Side-chain variants of a nanobody against a bacterial nucleotidyltransferase domain

A helical surface that mixes leucines with glutamates and lysines poses a chemical problem: a binder must cover the nonpolar atoms while leaving each charge with water or a partner. The site examined here belonged to a bacterial polymerase beta nucleotidyltransferase domain-containing protein. All structures and changes in binding were computed, and none was measured.

Target: MGLKTFDISLWEKAIEDEYKKREKERLEILQKSVKTLKTYFKGKGVRRVFLAGSILEEGRFYPFSDIDVVVDGPIEGYFKTLSELEELLERSVDLIELEKCKFKDCIEKKGLKII

Starting nanobody: QLQLQESGPGLVKPSETLSLTCTVSGGSVDEIYYYWSWIRQPPGKGLEWIGHINLFGLTKYNPSLENRVTISVDTSKNQFSLKLSSVTAADTAVYYCARSSVFSINPGGFDYRGQGTLVTVSS

Residues were numbered sequentially along each chain, not by an antibody scheme. Every mutation was made in the nanobody and compared with the parent, the best design up to that round.

In round 1, Tyr33→Asn replaced a CDR1 ring that lay against target Lys24 and Glu28 and hydrogen-bonded to the latter. It was predicted to diminish binding greatly. Asn33 made no lasting contact, and binder Ile32 lost touch with target Glu28, suggesting that the short amide could not replace the ring's packing.

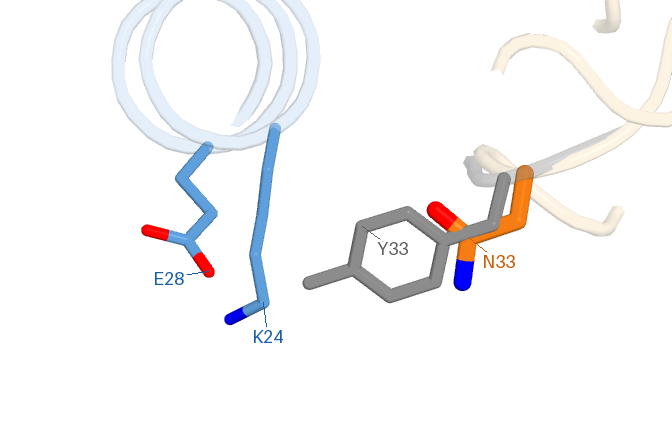
Tyr33→Asn beside target Lys24 and Glu28, with the old side chain gray, the new one orange and target residues blue. These views use one predicted model apiece and draw its polar contacts as dashes; the text counts only contacts that most of the models share.

Round 2 tested Ile32→Lys in CDR1, where isoleucine rested on target Leu27, Glu28 and Gln31. Predicted binding fell sharply, and the complex could not be modelled reliably. A charge was probably poorly suited to covering target Leu27, despite the nearby glutamate.

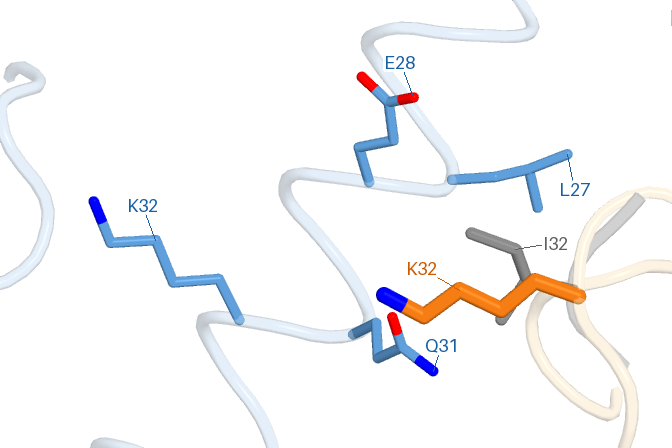
Ile32→Lys superimposed on the parent's pose, with target Leu27, Glu28, Gln31 and Lys32.

In round 3, Val102→Gln altered a CDR3 contact with target Leu27. Computed binding was greatly diminished, with no dependable placement of the nanobody. The longer, polar glutamine presumably fitted this small hydrophobic contact badly.

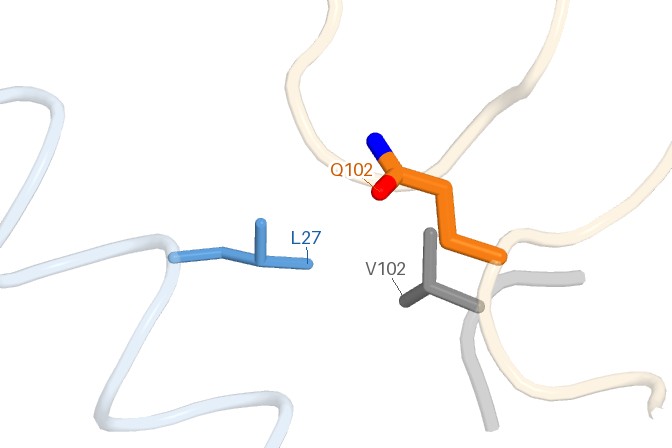
Val102→Gln beside target Leu27.

Round 4 paired Tyr33→Lys, at the ring covering target Lys24 and Glu28, with Ser104→Ala, at a CDR3 residue grazing target Tyr19. The pair was predicted to diminish binding severely and left the geometry uncertain. Loss of the ring was a plausible cause, as in round 1, although neither mutation was isolated.

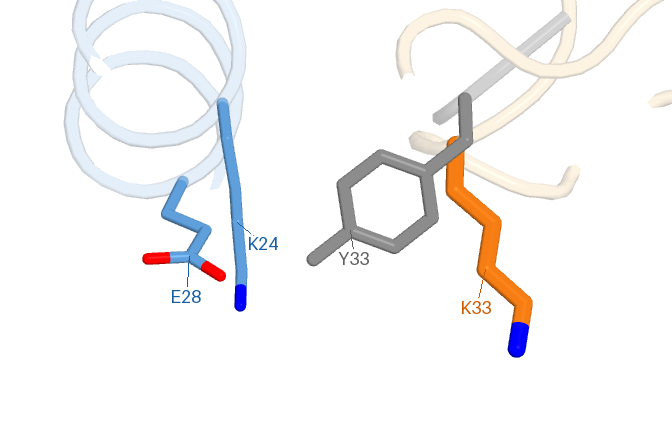
Tyr33→Lys beside target Lys24 and Glu28.

Round 5 introduced Leu58→Pro in CDR2, where the leucine met target Leu56. Modelled binding dropped steeply, and no convincing complex emerged. Proline may have both reduced the nonpolar contact and distorted the backbone.

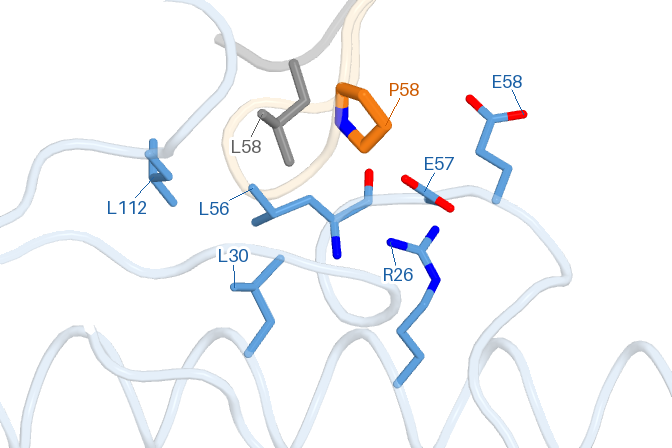
Leu58→Pro superimposed on the parent's pose, near target Leu30, Leu56 and Leu112.

In round 6, Tyr33→Phe removed the hydroxyl from the residue that touched target Lys24 and hydrogen-bonded to target Glu28. This was predicted to boost binding, and the variant became the parent. Phe33 lost the hydrogen bond but packed against both residues and also reached target Leu27. The ring apparently mattered more than the bond, which may have gained little over hydration of the glutamate.

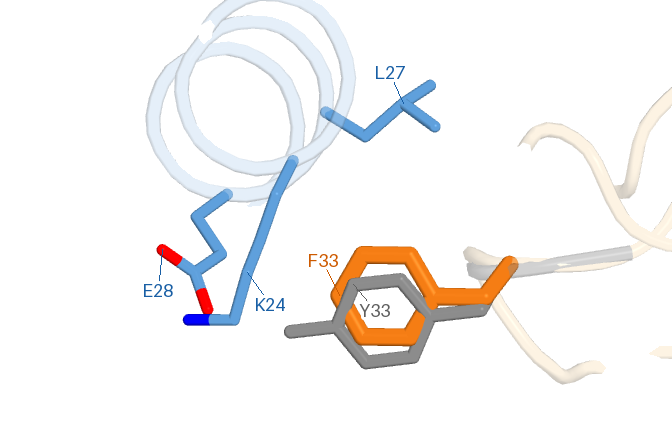
Tyr33→Phe beside target Lys24, Leu27 and Glu28.

Round 7 combined Phe56→Arg in CDR2 with Ile105→Asn in CDR3. The phenylalanine had covered target Leu30, Gln31, Val34 and Leu112, while the isoleucine touched target Glu16. Predicted binding was greatly diminished, and the new contacts could not be assigned. Placing a charge on the hydrophobic patch was probably costly, though either mutation could have contributed.

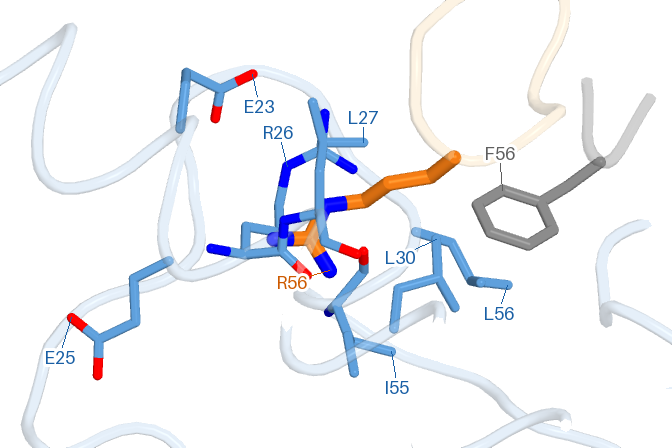
Phe56→Arg superimposed on the parent's pose, near target residues including Leu27, Leu30 and Leu56.

Round 8 made two CDR2 mutations, Asn54→Tyr at a residue just reaching target Leu27 and Leu58→Phe at the contact with target Leu56. Together they were predicted to diminish binding greatly. No trustworthy arrangement was found, perhaps because the two rings crowded the interface.

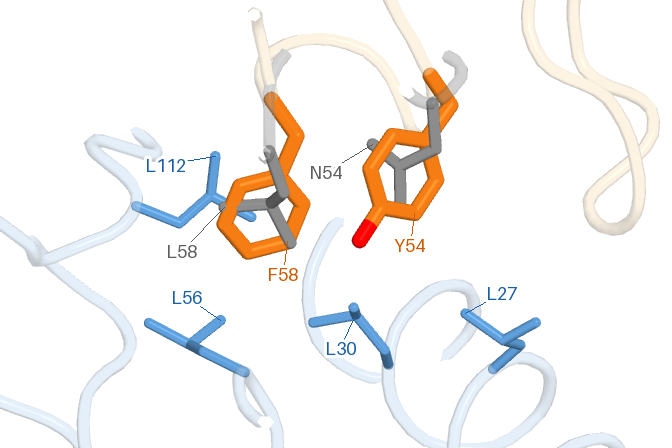
Asn54→Tyr and Leu58→Phe with target Leu27, Leu30, Leu56 and Leu112.

In round 9, Ile105→Arg replaced the side chain lying against target Glu16. Computed binding diminished, so the parent was retained. Arg105 leaned on target Tyr19 without forming a salt bridge. Elsewhere, binder Tyr35 lost its packing and binder His52 its hydrogen bond with target Glu58, and binder Leu58 left target Leu56. Accommodating arginine may have shifted this parent on the target.

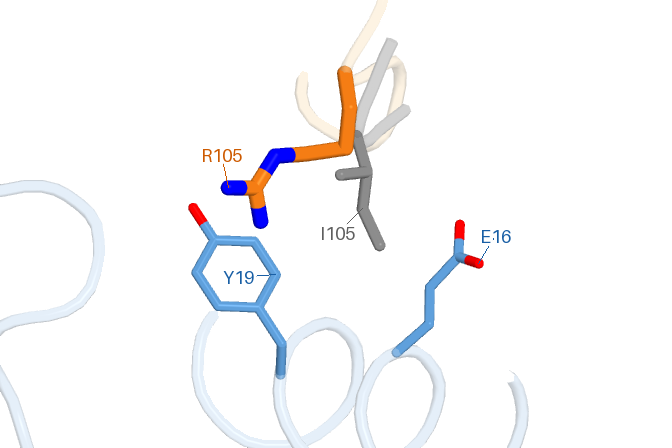
Ile105→Arg beside target Glu16 and Tyr19.

Round 10 tested Asn54→Phe at the glancing contact with target Leu27. A large loss of binding was predicted, and the pose was unreliable. There was possibly too little room for a ring.

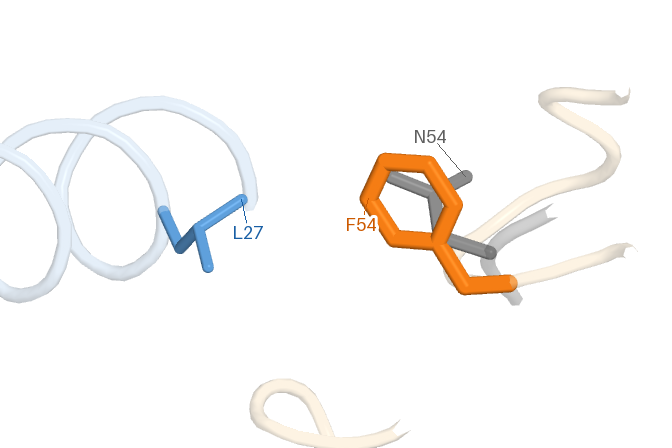
Asn54→Phe beside target Leu27.

Round 11 placed a smaller residue at the same edge of target Leu27, through Asn54→Val. This too was predicted to diminish binding greatly, without a settled pose. Bulk alone therefore seemed an insufficient explanation, and asparagine's polar amide or backbone preferences may have supported the CDR2 loop.

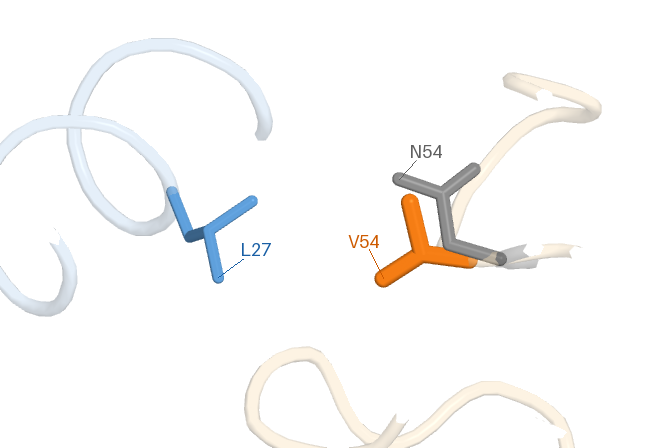
Asn54→Val beside target Leu27.

Round 12 joined Ile32→Val, facing target Leu27, Glu28 and Gln31, with Leu58→Ile, facing target Leu56. Modelled binding was severely diminished and the interface was ill defined. Both residues remained nonpolar, so length or branching probably mattered at one or both positions.

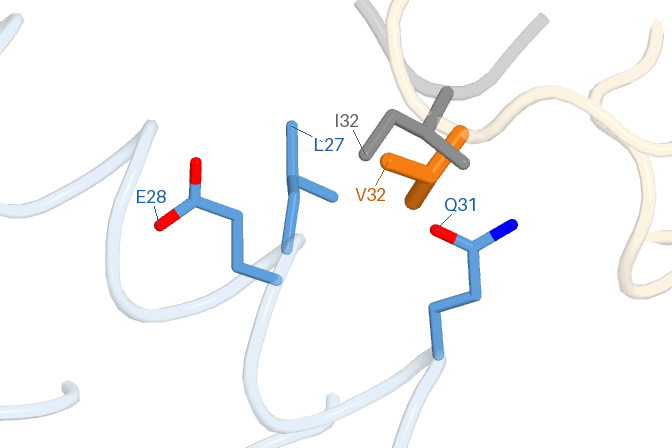
Ile32→Val beside target Leu27, Glu28 and Gln31.

In round 13, Ile32→Leu changed the same CDR1 contact, while Gly108→Leu changed a CDR3 residue with no persistent target contact. The pair was predicted to boost binding, and both mutations were carried forward. Leu32 still touched target Leu27, Glu28 and Gln31, and binder Leu108 gained no stable partner. The contacts neither explained the gain nor showed which mutation produced it.

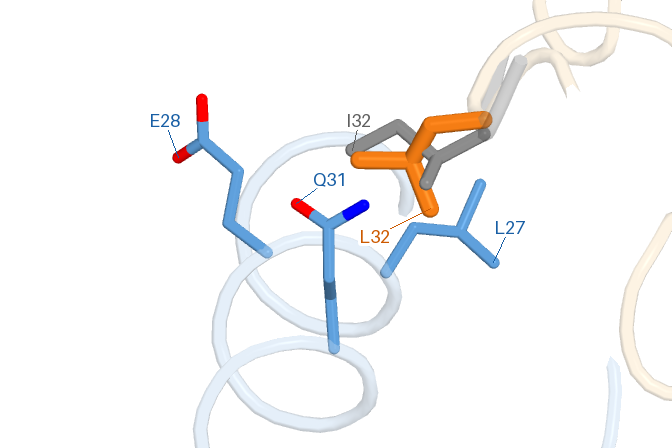
Ile32→Leu beside target Leu27, Glu28 and Gln31.

Round 14 combined Tyr35→Ala in CDR1 with Ile105→Arg. The tyrosine had packed against and hydrogen-bonded to target Glu58, and the isoleucine had touched target Glu16. A boost in binding was predicted, making this variant the parent. Ala35 made no regular contact, but Arg105 formed a salt bridge with target Glu16 and lay against target Tyr19. Binder Leu58 reached target Leu112 and binder Phe103 reached target Glu23, while binder Lys60 lost its packing against target Glu58 but kept their salt bridge. Removing the tyrosine may have let the nanobody settle so that arginine could pair, although this parent also differed from that of round 9 at positions 32 and 108.

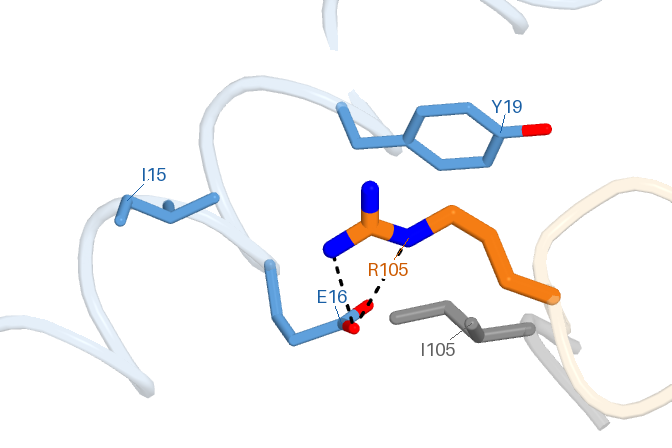
Ile105→Arg beside target Ile15, Glu16 and Tyr19.

Round 15 applied Leu32→Ile and Phe33→Tyr to the neighbors that together covered target Lys24, Leu27, Glu28 and Gln31. These reversions were predicted to diminish binding and were not kept. Ile32 retained the leucine's partners, Tyr33 traded its contact with target Leu27 for the hydrogen bond to target Glu28, and binder Leu58 lost target Leu112. This agreed with round 6 but did not isolate the effect of position 32.

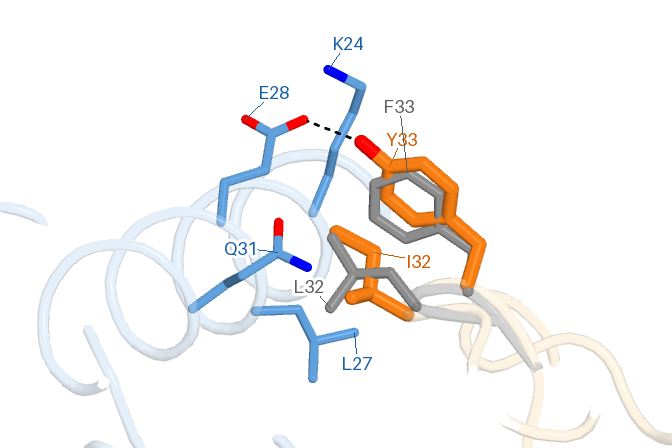
Leu32→Ile and Phe33→Tyr with target Lys24, Leu27, Glu28 and Gln31.

In round 16, Phe56→Arg replaced the ring on target Leu30, Gln31 and Val34, and Phe103→Leu replaced the CDR3 ring on target Lys20, Glu23 and Lys24. Predicted binding fell far below the parent's, with no credible pose. Lost aromatic packing was a likely cause, although, as in round 7, Arg56 was not tested alone.

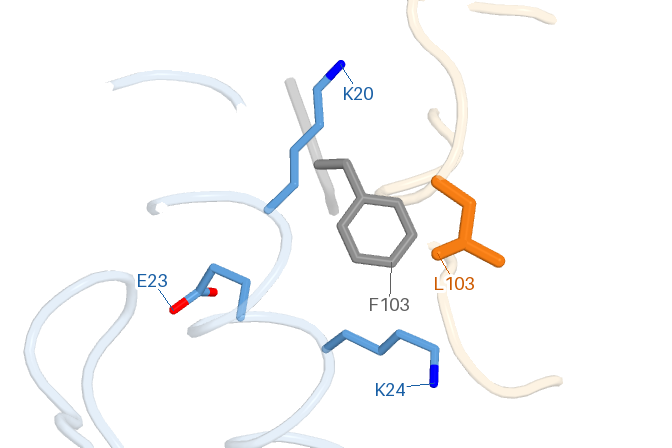
Phe103→Leu superimposed on the parent's pose, with target Lys20, Glu23 and Lys24.

Round 17 introduced Leu32→His and Phe33→Arg, at the pair spanning target Lys24, Leu27, Glu28 and Gln31. The combination was predicted to diminish binding greatly, and its contacts remained uncertain. The polar replacements probably covered target Leu27 poorly, and arginine may have been repelled by target Lys24.

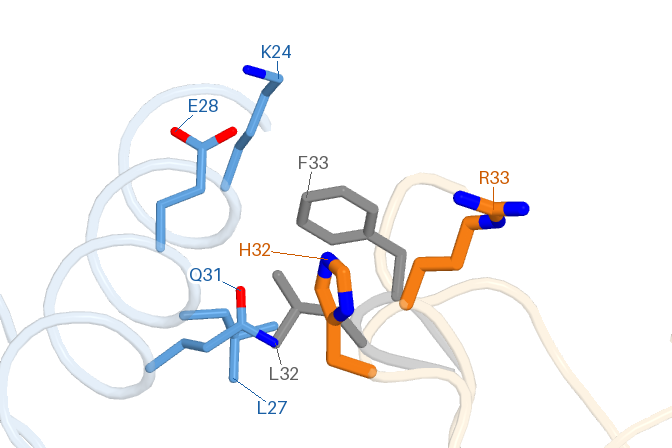
Leu32→His and Phe33→Arg with target Lys24, Leu27, Glu28 and Gln31.

The best design was that of round 14, carrying Ile32→Leu, Tyr33→Phe, Tyr35→Ala, Ile105→Arg and Gly108→Leu. Its interface was modelled with confidence, and it was predicted to bind far better than the starting nanobody.

Final nanobody: QLQLQESGPGLVKPSETLSLTCTVSGGSVDELFYAWSWIRQPPGKGLEWIGHINLFGLTKYNPSLENRVTISVDTSKNQFSLKLSSVTAADTAVYYCARSSVFSRNPLGFDYRGQGTLVTVSS

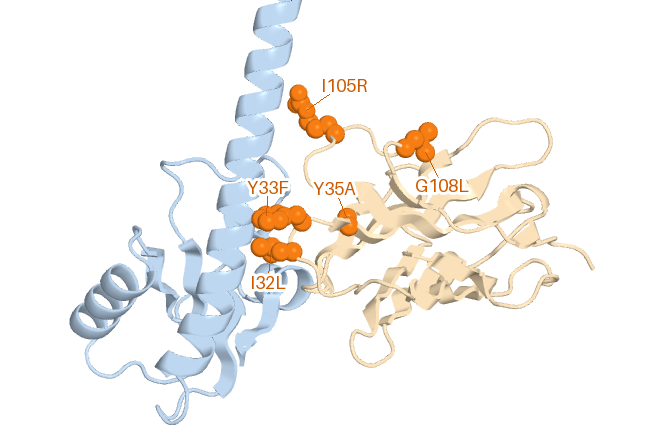
The final complex, with the target pale blue, the nanobody pale orange and side chains that differ from the start as orange spheres.

Overall, the predictions favored closely fitted nonpolar side chains at the center of the site. Binder Leu32, Phe33 and Val102 surrounded target Leu27, binder Phe56 covered target Leu30 and Val34, and binder Leu58 met target Leu56 and Leu112. Rings at binder positions 33 and 103 appeared to suit the hydrocarbon stems of the target's lysines and glutamates. Polar residues were favored where they had partners: binder His52 and Lys60 with target Glu58, and binder Arg105 with target Glu16, a pairing gained alongside binder Ala35 but not when arginine was introduced alone. The predictions also favored keeping binder Asn54. They disfavored the polar or charged residues tried at binder positions 32, 33 and 102, proline at 58 and, within double mutants, arginine at 56, leucine at 103 and differently shaped hydrophobic residues at 58.